The target was grifin, a galectin-related protein of the eye lens in placental mammals. The site in question was a patch of beta strands and neighbouring loops, where charged side chains lay among hydrophobic ones.

The target had this sequence: MALQFEAFCAGGLAPGWSLTVQGHADAGEDKFEINFLTDAGDIAFHVKPRFSSATVVGNAFQGGRWGQEEVSSVFPLTLGEPFEVEVSADTEHFHIYAQEQKVLQFPHRHRPLATITRVRVLSDHQLAQVELAKRGLSWGDGGY

The binder was a nanobody, which started out as: EVQLVESGGGLVQAGGSLRLSCVASGIDISISLTAWYRQPPGNERDWVATILDDVTRYADSVKGRFTVSRDNAKNTLYLQMNSLEPEDTATYYCWDQDYDIWGQGTLVTVSS

Folding the sequences together gives this model.
Amino acid sequence: MALQFEAFCAGGLAPGWSLTVQGHADAGEDKFEINFLTDAGDIAFHVKPRFSSATVVGNAFQGGRWGQEEVSSVFPLTLGEPFEVEVSADTEHFHIYAQEQKVLQFPHRHRPLATITRVRVLSDHQLAQVELAKRGLSWGDGGY
Amino acid sequence: EVQLVESGGGLVQAGGSLRLSCVASGIDISISLTAWYRQPPGNERDWVATILDDVTRYADSVKGRFTVSRDNAKNTLYLQMNSLEPEDTATYYCWDQDYDIWGQGTLVTVSS
């Protein structure tokens, strides 16, 4: 898979940050993932849609080890079709939507959230848009 | 084809040094999160060191003795191991997080 998008969360991650990815599932199976990273290279949250099993997997990677997978069988993605995936964070969870359908809720395993400073999107699929934004009523200034 | 190949392992006396290499094919190692792991005989793989951009991180057991680096022109990851101890005896693997791929490993044996 190729790195298609990388961005830094200024001041680190906080509740109200979201990532939206739009693309076309035009490559092989299991050719897309999203990683939220610390500055030390730990993966605070890994999200991978698996076309091969029709599942979405969430996990974390710390100290050189993967944790327990959280697996969802809610899989609204189809090879050969456009897709939209959204990942948002609140105080307790990451929330994953695909095609505007709730797919996975992942309790935060890495705290404080402010130490999560980088988002990477790896994909062989063609991506149309990737947007990392700070959203929500509590941000006051529009968050862009 | 995406491939990682380790080399540079061998037998060394305690207090000695070795440099391991991991040559990548089909991956641009300069933009990947890459790491060294080791598997001591009869044990699970343990993390050794990680590099992303020029930021490096080390397991406590190797800090100050081991240095991870890369040569982007050769698409190669290195592990410089100094002040080796018998406890460093293991098969050493390189790993690329972006492709979730492992090399075949290179054996390091540290004798007393």

Every structure here was predicted, and every verdict on binding was computed from the modelled interface rather than measured. Residues are numbered sequentially along each chain, not by an antibody scheme. The starting design could not be placed on grifin with confidence, so it offered no reliable contacts to reason from.

The first variant carried Leu33Lys in CDR1, the first of the nanobody's binding loops, and its predicted binding was weaker than that of the start. A hydrophobic side chain had become a long, positively charged one. Neither design had a dependable pose, so contacts could not explain the loss.

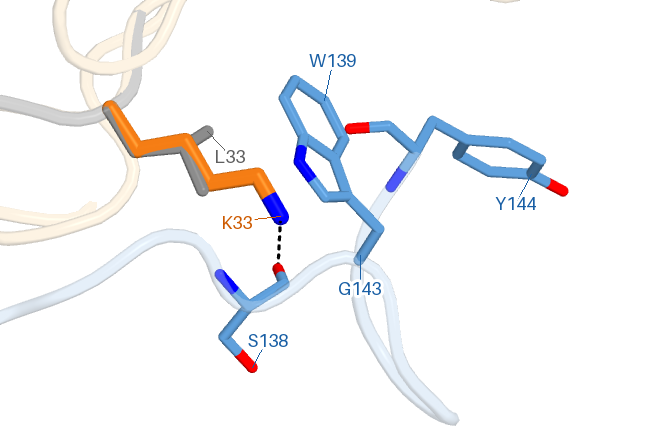
Leu33Lys is shown with the old binder laid onto the new pose, the old side chain in gray, the new one in orange, and target residues Ser138, Trp139, Gly143 and Tyr144 in blue. Here and below, any dashes link polar atoms that lie close in one sampled model; only those that persist from model to model count as bonds in the text.

Tyr99Phe, in the binder's CDR3, also weakened predicted binding relative to the start. This replacement kept the aromatic ring and removed only its hydroxyl, but with the placement still uncertain, no partner for that group could be identified.

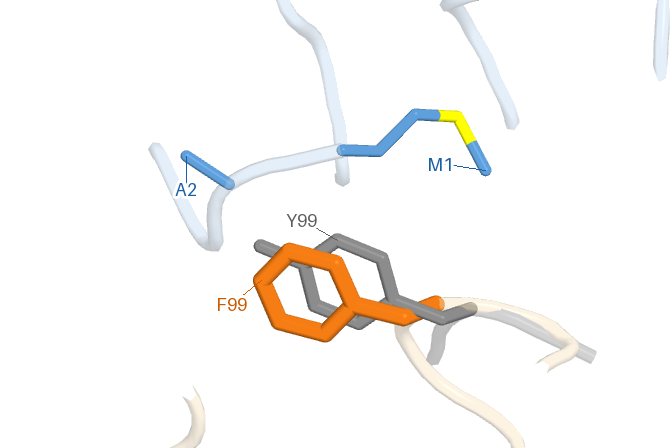
Tyr99Phe is shown with target residues Met1 and Ala2.

In CDR2, Leu52Trp gave weaker predicted binding. Tryptophan offered much more surface for packing than leucine, yet the nanobody still found no clear position on the target.

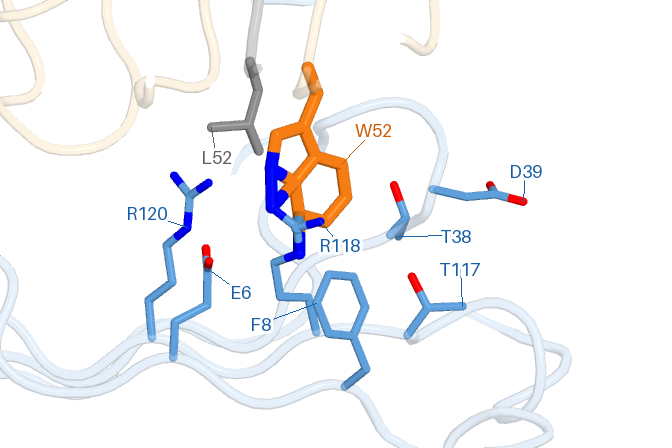
Leu52Trp appears among target residues including Glu6, Phe8, Arg118 and Arg120.

Next door, Asp53Val was likewise predicted to bind more weakly than the start. It traded a negative charge in CDR2 for a small, branched hydrocarbon, and the interface remained unresolved.

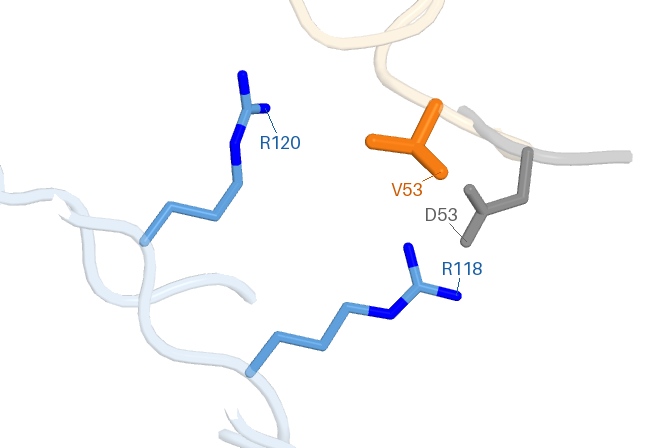
Asp53Val is shown with the target's Arg118 and Arg120.

With Arg57Ser, further along CDR2, predicted binding was again weaker. Serine had neither the reach nor the positive charge of arginine, though the models were too uncertain to say which mattered.

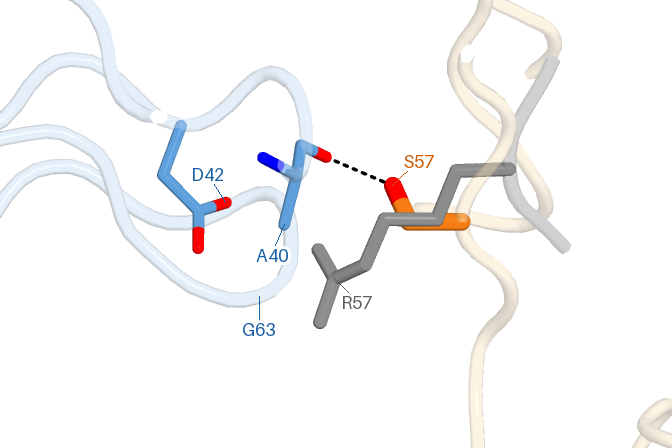
Arg57Ser is drawn with target residues Ala40, Asp42 and Gly63.

The replacement Leu52Asp weakened predicted binding too. It put a third consecutive aspartate into CDR2 at the cost of a hydrophobic side chain, and no trustworthy pose emerged.

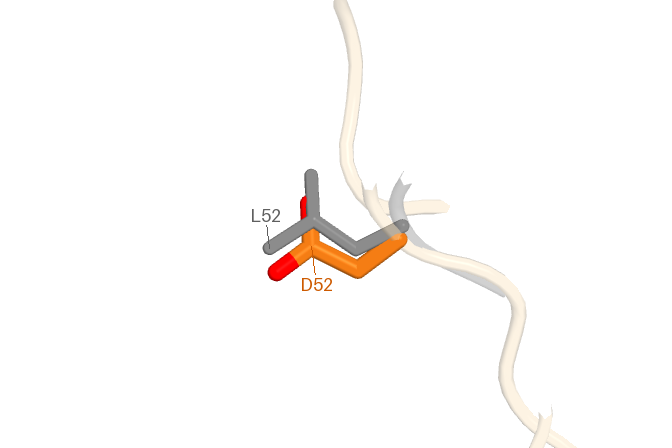
Leu52Asp is shown with the old binder laid onto the new pose and no target residue close enough to draw.

Asp53Asn came out weaker in predicted binding than the start. Asparagine preserved roughly the shape of aspartate without its charge, which hinted that the charge was useful, although there were no firm contacts to support that reading.

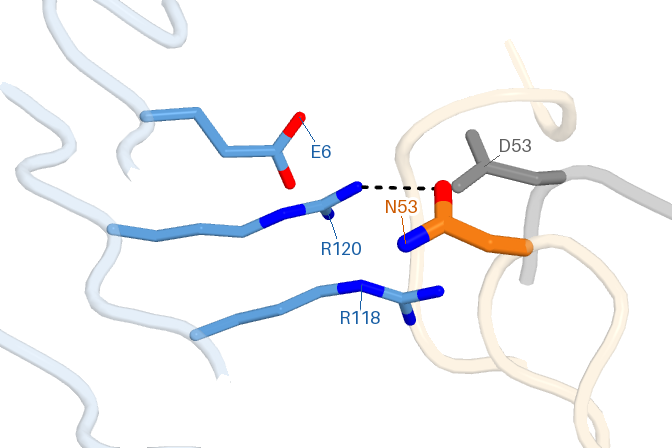
Asp53Asn appears with target residues Glu6, Arg118 and Arg120.

For Leu52Tyr, the prediction was also weaker binding. Like tryptophan, this aromatic residue left the pose in doubt, suggesting that extra bulk at this CDR2 position was of little use.

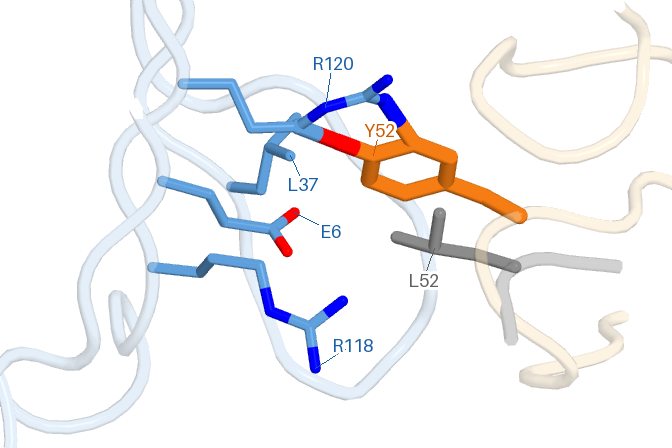
Leu52Tyr is shown with target residues Glu6, Leu37, Arg118 and Arg120.

Asp53Trp led to weaker predicted binding as well. A large ring system took the place of the small acid, again without interpretable contacts, and the starting sequence remained the best design so far.

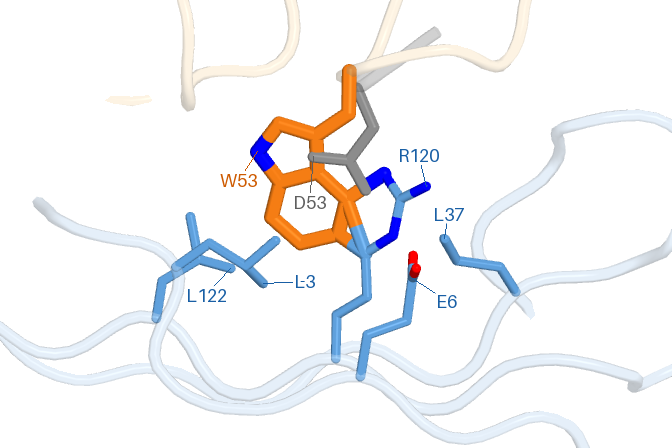
Asp53Trp is shown with the old binder laid onto the new pose, alongside target residues Leu3, Glu6, Leu37, Arg120 and Leu122.

Val55Ile, also in CDR2, made predicted binding stronger. Where the valine design had lacked a reliable placement, this one had a defined pose, with the binder's Ile55 resting against Ala40 in a target loop. Isoleucine is just one carbon larger, and that extra reach plausibly helped it meet the small alanine side chain. The replacement was carried forward.

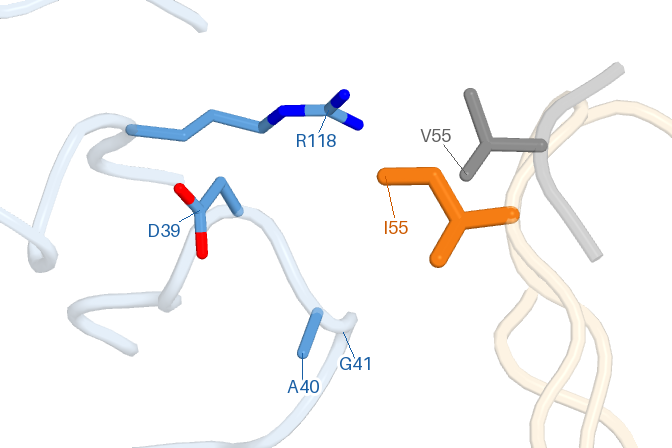
Val55Ile is drawn with target residues Asp39, Ala40, Gly41 and Arg118.

On that new background, Thr34Leu in CDR1 made predicted binding much weaker. The binder's Thr34 had made no consistent contact with grifin, yet with leucine the pose became uncertain, so direct contacts did not explain the result. Perhaps the larger side chain disturbed the nanobody's own packing beneath the loop. Threonine stayed.

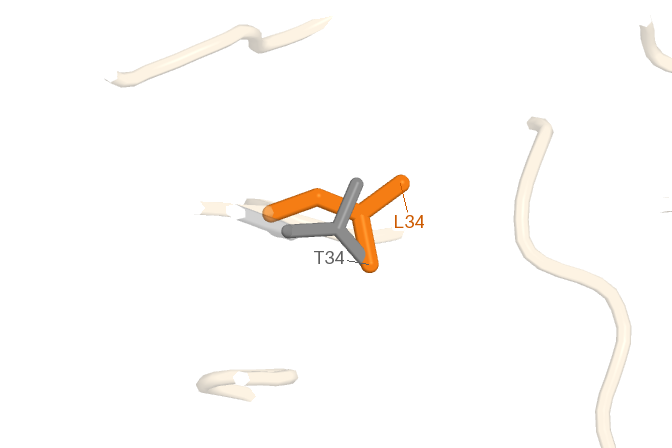
Thr34Leu is shown with no target residue near enough to be drawn.

Gln97Lys, in CDR3, gave much stronger predicted binding than the best design so far. The glutamine had formed a hydrogen bond to the target's Glu33 and lain against its Trp66. Lysine turned the hydrogen bond into a salt bridge, kept the tryptophan contact, and also reached the target's Ile43. Both parts of the side chain seemed to suit this spot, with the charged tip meeting an acid and the hydrocarbon stem lying along nonpolar neighbours. Lys97 was kept alongside Ile55.

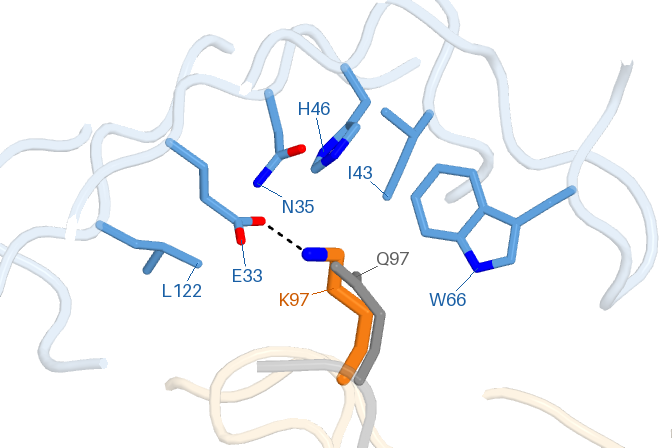
Gln97Lys appears among target residues including Glu33, Asn35, Ile43 and Trp66.

Leu52Asp was then tried on this doubly replaced design, and predicted binding was far weaker. The binder's Leu52 had leaned on the target's Arg118, whereas the aspartate variant could not be placed reliably. An acid near an arginine might look attractive, but arginine also offers surface for packing, which a short, charged side chain covers poorly. Together with the earlier tryptophan and tyrosine variants, this suggested a preference for a medium-sized aliphatic residue, and leucine was retained.

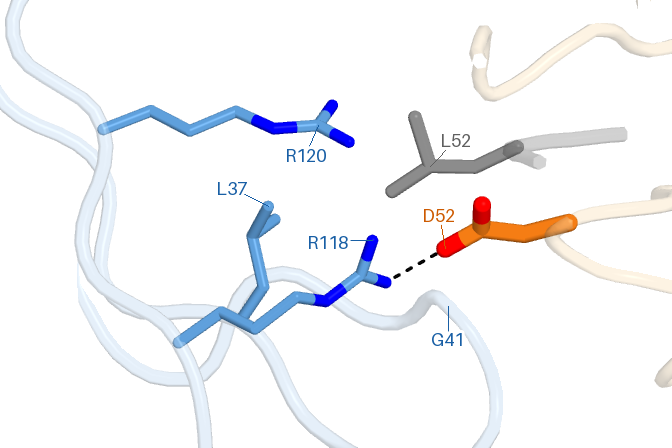
Leu52Asp is shown with target residues Leu37, Gly41, Arg118 and Arg120.

Back in CDR1, Leu33Ile produced much weaker predicted binding. Leucine had only grazed the target's Leu37, Gly41 and Arg120, yet its isomer left the nanobody without a settled pose. Such light contacts hardly accounted for so large a loss. Isoleucine branches closer to the backbone, so it may have crowded the loop or presented less bulk toward the target. The replacement was dropped.

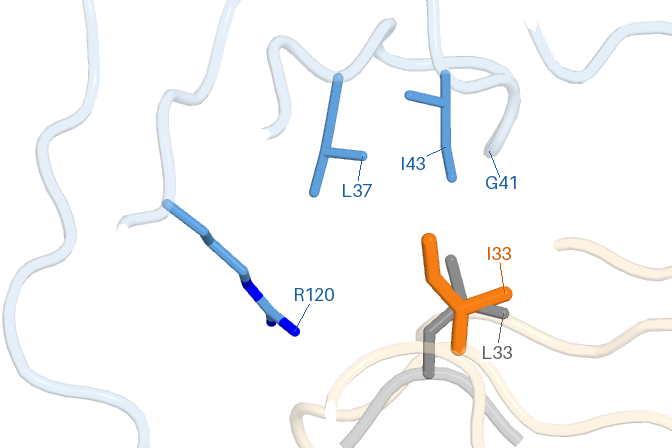
Leu33Ile is drawn with target residues Leu37, Gly41, Ile43 and Arg120.

The Asp53Gly variant was predicted to bind far more weakly than the best design so far. The binder's aspartate had formed a salt bridge with the target's Arg118, while sitting near the like charge of the target's Glu6. With glycine, the side chain was gone and the pose was no longer dependable. Added flexibility may have contributed, but valine, asparagine and tryptophan had also lost ground here, and all four lacked the negative charge. The salt bridge probably outweighed the nearby repulsion, and Asp53 stayed.

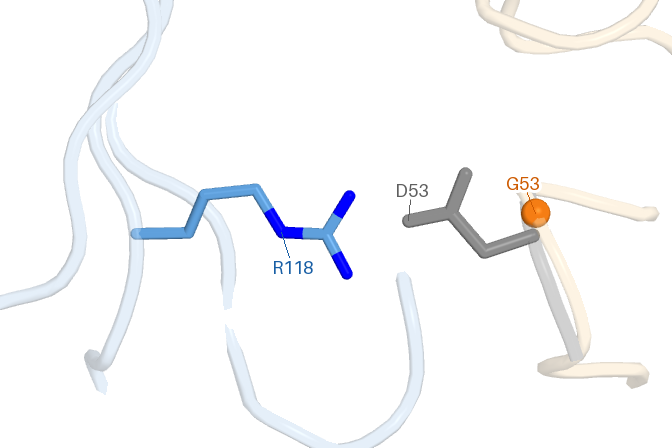
Asp53Gly is shown with the variant laid onto the earlier design's pose, beside the target's Arg118.

With Leu33Phe in CDR1, predicted binding became much stronger. Where leucine had merely brushed the surface, phenylalanine settled against the target's Leu37, Ile43 and Phe61. A broad, flat ring apparently covered this hydrophobic patch in a way that leucine, isoleucine and the charged lysine could not. Contacts shifted in CDR2 as well: the binder's Leu52 gained packing against the target's Arg120, and the binder's Arg57 exchanged its packing on the target's Ala40 for packing on Asp42. Some of the benefit may therefore have come from a wider adjustment of the interface. This replacement was kept.

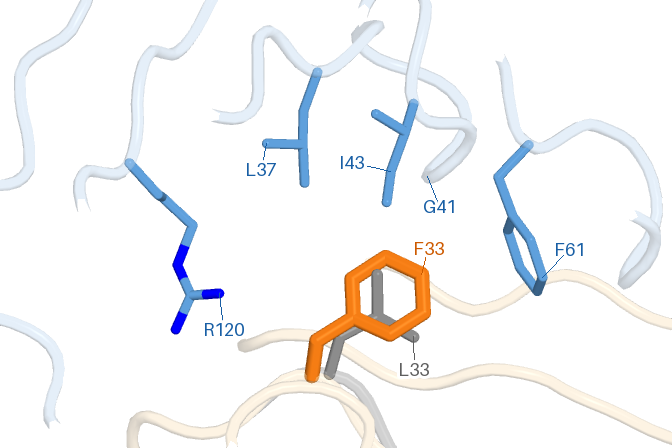
Leu33Phe appears with target residues Leu37, Gly41, Ile43, Phe61 and Arg120.

The best design overall was thus Leu33Phe/Val55Ile/Gln97Lys, with a confidently modelled interface and much stronger predicted binding than the start.

Its sequence was: EVQLVESGGGLVQAGGSLRLSCVASGIDISISFTAWYRQPPGNERDWVATILDDITRYADSVKGRFTVSRDNAKNTLYLQMNSLEPEDTATYYCWDKDYDIWGQGTLVTVSS

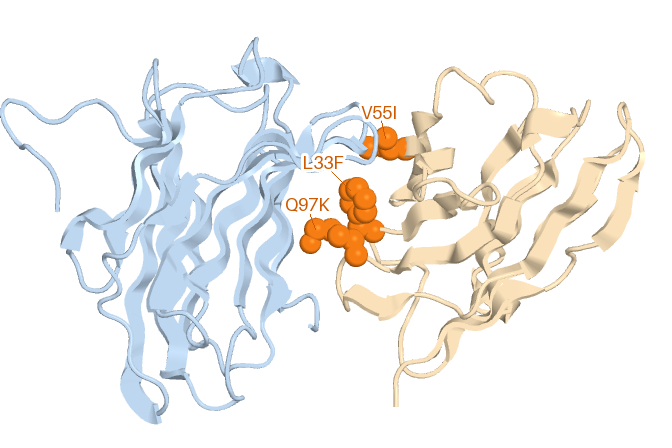
The whole final complex is shown with the target in pale blue, the binder in pale orange, and the side chains changed by Leu33Phe/Val55Ile/Gln97Lys as orange spheres.

What the predictions favored against grifin was close hydrophobic packing accompanied by matched charges. The packing called for an aromatic ring at binder position 33, over the target's Leu37, Ile43 and Phe61, for isoleucine at 55 against the target's Ala40, and for leucine at 52 against its Arg118 and Arg120. The charges paired the binder's Lys97 and Arg57 with the target's Glu33 and Asp42, respectively, and the binder's Asp53 and Asp98 with the target's Arg118 and Arg120.

Around these, the binder's Tyr99 lay against the target's Met1, while its Ile31 touched the target's Leu3 and made a backbone hydrogen bond to Arg120. The nanobody framework took part too, with Trp95 on the target's Phe61, and Tyr37 and Trp47 on the target loop containing Gly63 and Gly64. These framework residues, like Ile31 and Asp98, were never varied, so their roles rested on modelled contacts alone.

The predictions disfavored removing the binder's charge at 53 or 57, placing an acid or a large aromatic at 52, using lysine or isoleucine at 33, enlarging Thr34 to leucine, and taking the hydroxyl from Tyr99. They favored added bulk where a nonpolar target surface was within reach, and an added positive charge where a target acid was there to meet it.